How a small binder can fit an exposed strand, a helix and the start of a universal stress protein

The surface covered here is a mixed one. On the target, a universal stress protein from Calditrichota, the binder lies along a strand near the end of the chain, reaches across to a helix near the beginning, and touches the first two residues and a short helical stretch close by. It therefore meets greasy side chains, several lysines, and a strand whose backbone is free to pair. Every effect on binding described below comes from structure prediction, not from a laboratory experiment, and so do the structures themselves.

Target sequence: MFKKVVIAADGSSTSLKAAEKAIGIARQFSAKLKVVVVIDQRVFFIPHDYLPESSGYFKVLEELRAGAERILENIQKVAEKEGLSDIEVEIREGSVVDEIVAAAKKFRADLLIIGAVGKTGAERGVLGSTAQALTTQSPCSLLIVKK

The binder is a 70-residue miniprotein, and it began as this sequence: MRRISFDASALSPEERERIKADPSSISRSLLDASAPPDDDDPLWIAFMELLEALRNGVFDDDDSFELVDN

The two are predicted to dock like this:
């Protein structure tokens, strides 16, 4: 029986389906659910010729954070509709896999849930790089939602 | 690592309704697993608990998921 569940979401359709599954699981087991969105730090390596001034860099970060907040709000709305009102949410910044693993460890999760593909999704049936890396790096049982 | 995969698109409508009504009725031959699980295998137990938790939602034609244990 799972007691502490982490769902890592990036706003893709597969991650939103994974979040719906996570909400159902958390409700069924009366588990604590934490929703984690990671802002990928690779955005910091955008060449300067694509950011005409330093203030443009901070505007990109603000947009990414606003997007992460919208993802969390959407998932919270689904949770409320499904009768799960006590969820924890977190926005992290860094290496996506490392931050997901760190969040799962800090929460002491016994189940980590993720969509099979992310925003840069590959063909159906192929795991995205985050899901692939988590198959070996997850500190707990991993549920990959493929559709 | 060990894993069990479930793909509802591989099931007939009759199989989906049977498993939805009784998840323990699932044939192991319908699953893609890295090794055949014993009934007391923790991975199998966890998979069956998840299947029961998800049974209404996972039995649409296109639902698919994989459980991995390190």

In the starting model, the binder's second strand paired backbone to backbone with the target's strand: Ser64 with Lys146 and Lys147, Glu66 with Ile144, and Val68 with Leu142. Glu66 also formed a salt bridge with the target's Lys146, and Asp63 formed one with Lys21. From the binder's second helix, Leu50 rested against the target's Phe2 and Ile25, while Glu49 hydrogen-bonded to the backbone of Met1. This design was the first reference, and each variant below was built on the reference of its moment.

The first variant combined D39E and E49A. The pair was expected to make little difference to binding, so the reference stayed as it was. The binder's Asp39 is in a loop away from the target, and Glu39 found no steady contact either. In helix 2, Ala49 gave up the hydrogen bond to Met1 but still lay against the target's Phe2 and Phe29, and the binder's Asn56 gained a hydrogen bond to Gln28. A small nonpolar side chain suits greasy neighbors, which may have offset the lost polar contact.

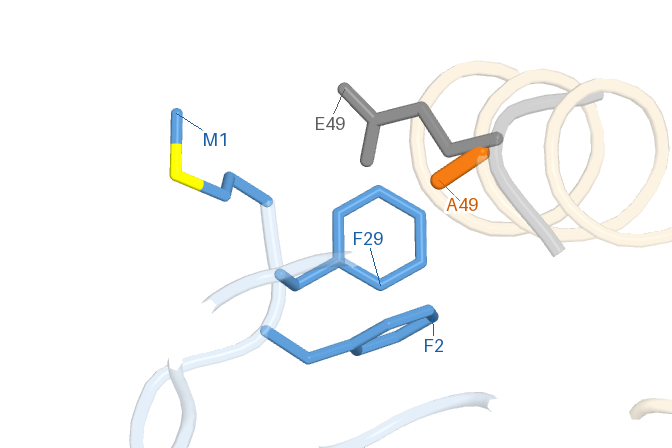
Close-up of E49A, with the old side chain in gray, the new one in orange, and the target's Met1, Phe2 and Phe29 in blue. The close-ups each come from a single predicted structure, whose polar contacts are dashed; the text counts only contacts that most of the models share.

The next variant joined E49N + L67Y. Together these swaps were expected to hurt binding, and neither was kept. Asn49 kept contact with the target's Phe29 but lost its hold on Met1. In the binder's second strand, Leu67 had only grazed the target's strand; Tyr67 lay against Phe2 and Ser141 and hydrogen-bonded to Ser141. The binder's Glu66 no longer lay along Lys146. The larger, more polar tyrosine may have fitted at a cost to its surroundings, but the two swaps were not separated.

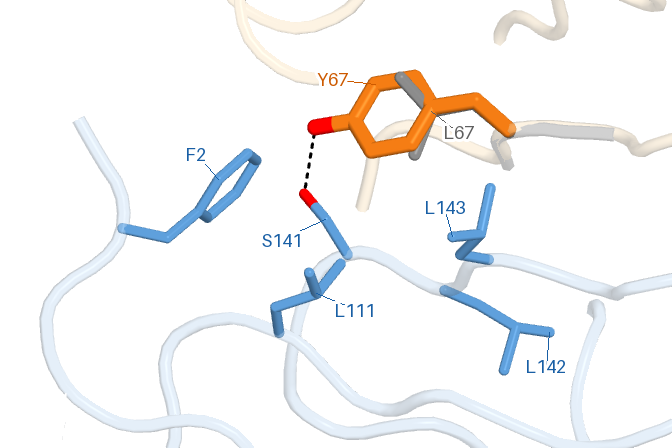
Close-up of L67Y beside the target's Phe2, Leu111, Ser141, Leu142 and Leu143.

Another variant carried D39P + A46E + D69Q. The trio was expected to help, and all three swaps entered the reference. Position 39 still touched nothing on the target. In helix 2, Ala46 had rested against the target's Phe2; Glu46 kept that contact and added a hydrogen bond to Ser141. In strand 2, Asp69 had only brushed Ser141, whereas Gln69 hydrogen-bonded to it. Longer polar side chains plausibly suit this serine, although the gain cannot be assigned to any one swap.

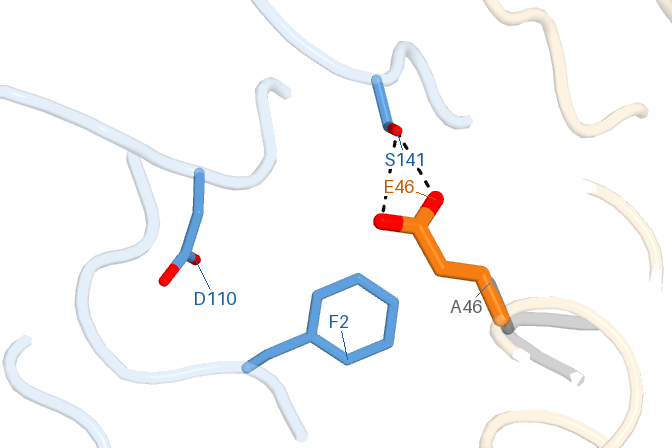
Close-up of A46E near the target's Phe2, Asp110 and Ser141.

R16I was then tried alone. It was expected to leave binding about where it was, and the reference did not change. The residue is in the binder's first helix, and neither arginine nor isoleucine had a steady contact with the target. With nothing there to gain or lose, a neutral result is unsurprising.

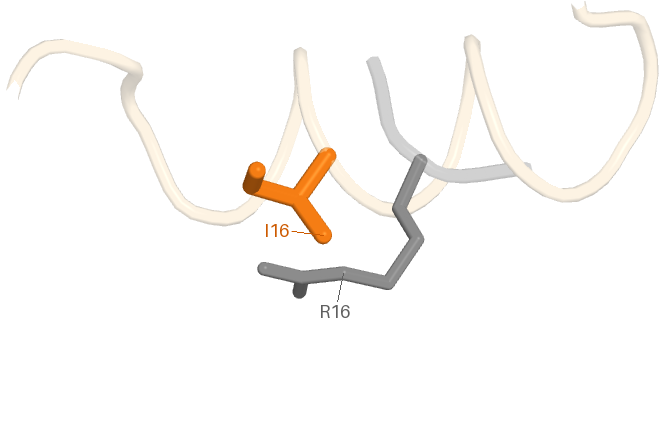
Close-up of R16I, where no target residue is close enough to be drawn.

A further variant held D62N + D63N + E66R. The combination was expected to hurt binding badly, and it was dropped. In the reference, the binder's Asp63 formed salt bridges with the target's Lys17 and Lys21, Asp62 skimmed Lys147, and Glu66 bridged to Lys146 while its backbone paired with Ile144. For the variant, the model could not place the binder with confidence, so no new contacts can be read. Removing two negative charges and adding a positive one beside so many lysines is a likely reason, though the share of each swap is unknown.

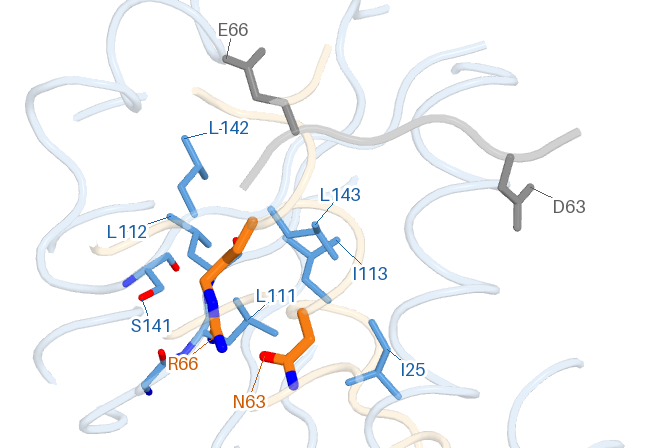
Close-up of E66R and D63N, the variant laid onto the earlier design's pose, with target residues including Ile25, Asp110, Ser141 and Leu143.

Next came P36E + E66I. The pair was expected to change little, and the reference was retained. Position 36, in a loop, had no steady contact before or after. Ile66 lost the salt bridge to the target's Lys146 but lay against that same residue, and its backbone pairing with Ile144 survived. The binder's Val68 lost its contact with Thr135. Lysine has a long hydrocarbon stretch as well as a charge, so an aliphatic partner may serve about as well as an acidic one.

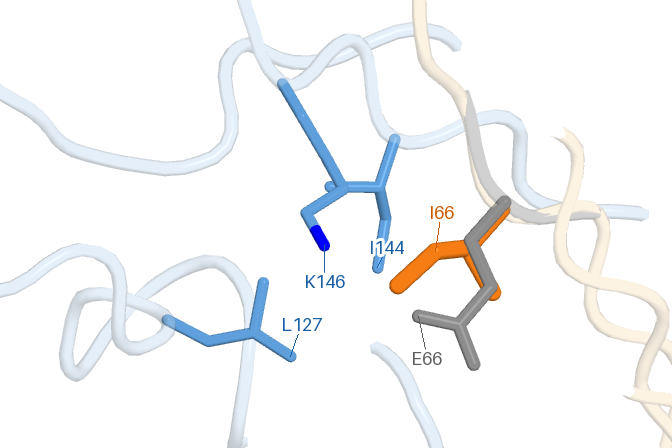
Close-up of E66I with the target's Leu127, Ile144 and Lys146.

The following variant brought together A53F + E66R + L67V. It was expected to be far weaker than the reference, and none of it was carried on. The binder's Ala53 had lightly touched the target's Gln28, Leu67 had lightly touched Ser141 and Leu142, and Glu66 had bridged to Lys146. Again the model gave no trustworthy placement. Arginine facing a lysine invites repulsion, and phenylalanine is much bulkier than alanine, but the result does not show which mattered more.

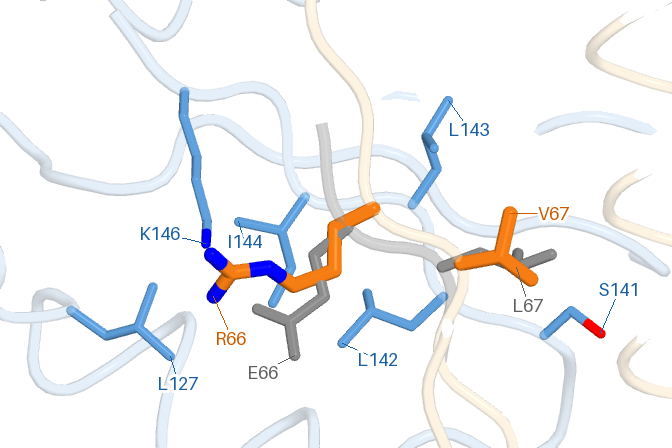
Close-up of E66R and L67V, the variant laid onto the earlier design's pose, with the target's Leu127, Ser141, Leu142, Leu143, Ile144 and Lys146.

E49G + S64A was the next combination. It was expected to be roughly neutral, leaving the reference in place. Gly49 kept only faint contact with the target's Met1, Gln28 and Phe29. Ala64 preserved the backbone pairing with Lys146 and settled against Lys147. Elsewhere, the binder's Asp7 formed a salt bridge with Lys147, Ser9 hydrogen-bonded to it, and Glu46 met Met1. These new contacts may have made up for what Glu49 had supplied.

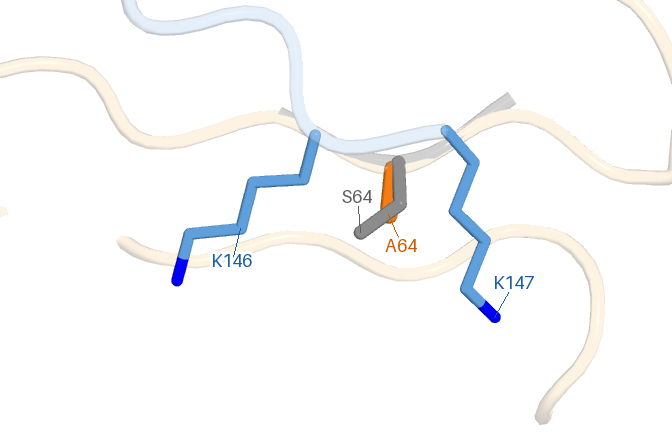
Close-up of S64A with the target's Lys146 and Lys147.

N56Q + L67M followed. The two swaps were expected to hurt binding, and they were set aside. In helix 2, the binder's Asn56 had hydrogen-bonded to the target's Gln28; Gln56, with its longer side chain, only grazed it. Met67 gained contact with Phe2. The lost hydrogen bond is a plausible cost, but the change at 67 may also have contributed.

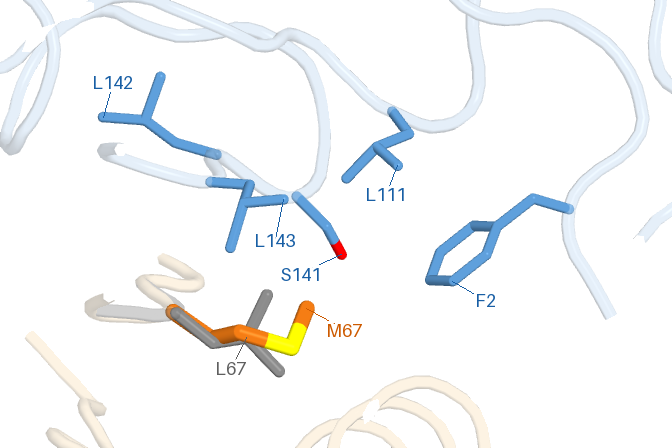
Close-up of L67M near the target's Phe2, Leu111, Ser141, Leu142 and Leu143.

L50F was tested by itself. It was expected to hurt binding severely, and leucine stayed. In the reference, the binder's Leu50 sat against the target's Phe2 and Leu143. Phe50 kept both and added Ile25, yet Val68 lost Thr135 and Gln69 lost its hydrogen bond to Ser141. The bulkier ring may have disturbed the neighboring strand, though the listed contacts alone hardly account for so large a drop.

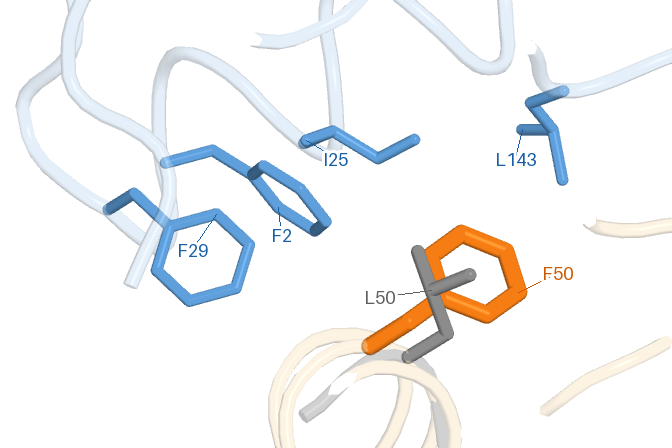
Close-up of L50F with the target's Phe2, Ile25, Phe29 and Leu143.

L30Q + E66I came next. This pair was expected to help, and both swaps joined the reference. Position 30 is in a loop with no steady target contact before or after. Ile66 again exchanged the salt bridge with the target's Lys146 for packing against it, and kept its backbone pairing with Ile144. Since E66I had been neutral alongside P36E, the gain cannot be credited to isoleucine alone.

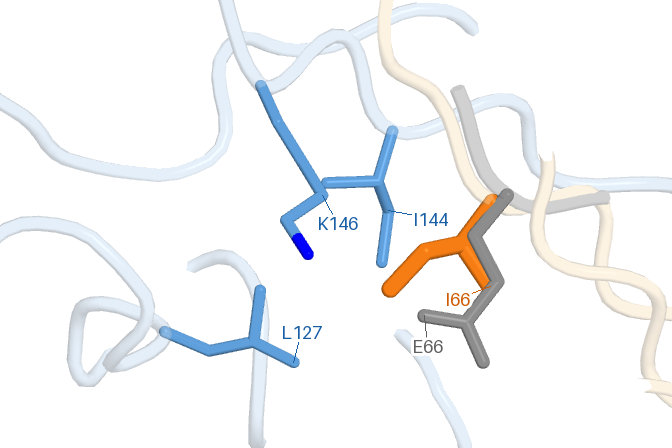
Close-up of E66I, beside the target's Leu127, Ile144 and Lys146.

E49G + S64A was then repeated on the new reference. Here it was expected to hurt, and the reference held. Gly49 again had only faint contact with the target's Met1 and Phe29, and Ala64 lost the backbone pairing with Lys146. The whole binder shifted: Arg3, Asp7 and Ser9 gained polar contacts, while Met1 lost Thr135, and Val58 and Asp60 lost their links to Lys21. The lost strand pairing is a reasonable explanation, and the contrast shows that a swap's effect can depend on its background.

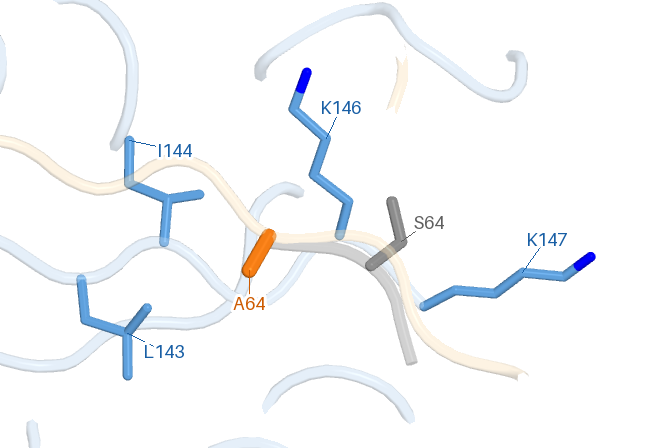
Close-up of S64A with the target's Leu143, Ile144, Lys146 and Lys147.

Another variant contained P36E + M48Q + D60K. The set was expected to make no clear difference, and nothing was carried forward. Positions 36 and 48 had no steady target contact in either form. In a loop, the binder's Asp60 had formed a salt bridge with the target's Lys21, which Lys60 could only skim. Like charges should not attract, so the contacts do not explain why this loss came without a visible penalty.

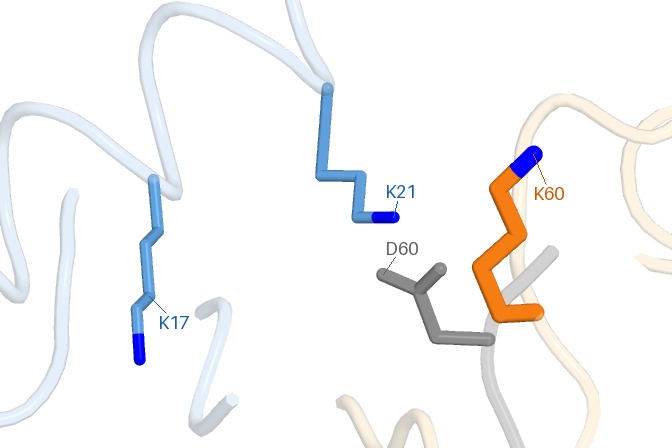
Close-up of D60K with the target's Lys17 and Lys21.

L54F was tried as a single swap. It was expected to help, and Phe54 became part of the reference. The residue is in helix 2, but neither leucine nor phenylalanine steadily touched the target. The binder's Leu50 even lost contact with Ile25, and Asp60 lost its salt bridge with Lys21. The interface does not explain the gain; better packing within the binder is possible, but unproven.

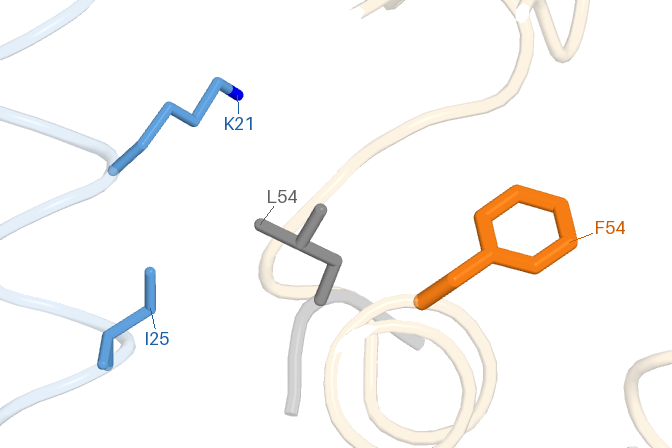
Close-up of L54F, with the target's Lys21 and Ile25.

V68T, also alone, came after it. It was expected to be about neutral, and valine remained. Thr68 kept the strand's backbone pairing with the target's Leu142, while the binder's Asn70 lost its hydrogen bond to the backbone of Thr135. The two side chains are similar in size, which fits the small effect.

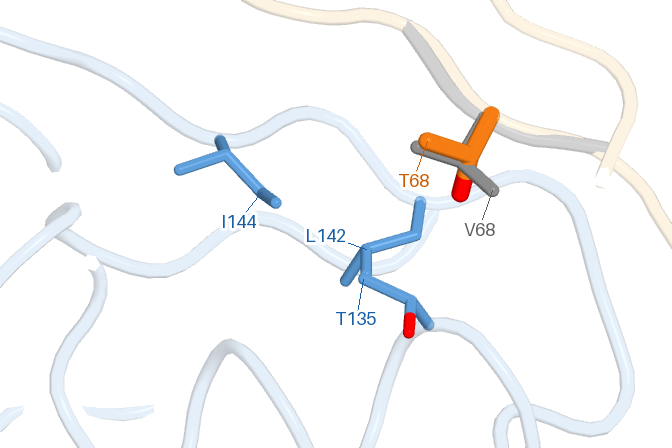
Close-up of V68T with the target's Thr135, Leu142 and Ile144.

The next variant combined F59E + L67M + N70K. It was expected to hurt binding badly, and the reference was left alone. The binder's Phe59 had rested against the target's Lys21 and Ile25, and Asn70 had hydrogen-bonded to the backbone of Thr135. No dependable placement was predicted for the variant. A charged glutamate is a poor replacement for an aromatic ring beside isoleucine, but the three swaps cannot be told apart.

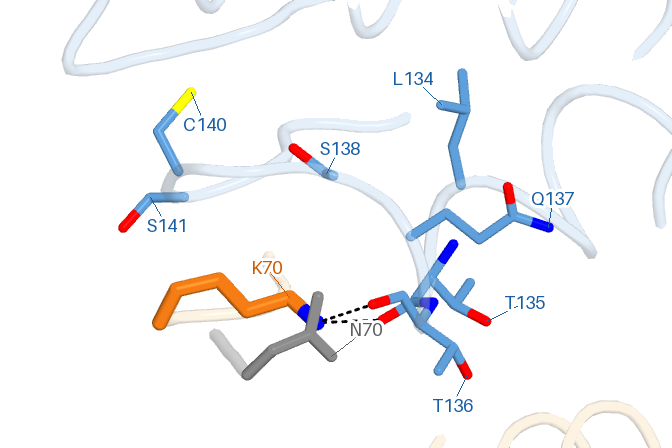
Close-up of N70K with target residues including Leu134, Thr135, Gln137, Ser138 and Ser141.

The best design overall was therefore the reference that included L54F. It carried D39P, A46E, D69Q, L30Q, E66I and L54F, and was expected to bind far better than the starting design: MRRISFDASALSPEERERIKADPSSISRSQLDASAPPDPDDPLWIEFMELLEAFRNGVFDDDDSFILVQN

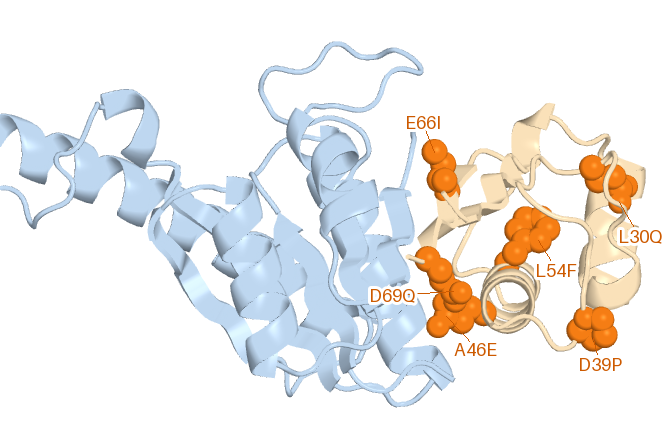
The whole final complex, with the target in pale blue, the binder in pale orange, and the side chains that differ from the start as orange spheres.

For this target, the predictions favor a binder strand that pairs with the target's exposed strand through positions 64, 66 and 68. Position 66 accepts glutamate or isoleucine against Lys146, while arginine appeared only in combinations that fared very badly. Position 68 tolerates valine or threonine. Leucine is the safer choice at 67, since every variant that changed it was expected to be worse, though never with that swap alone.

On the helix, position 50 wants leucine rather than phenylalanine, the clearest single-swap warning here. Glutamate at 46 and glutamine at 69 can both reach Ser141, and asparagine at 56 can reach Gln28. Glutamate at 49 meets Met1 and Phe29 but is not strictly required, because smaller residues were sometimes tolerated. Phenylalanine at 54 is favored despite having no steady target contact.

Around the target's Lys21, the predictions favor an aromatic residue at 59 and an acidic one at 63, although neither was tested alone; position 60 appears more forgiving. Asparagine at 70 can hold the backbone of Thr135, but losing that bond was not always costly. Above all, the predictions advise against adding positive charge opposite the target's lysines at 66, adding bulk at 50, or judging a swap by its number of contacts alone.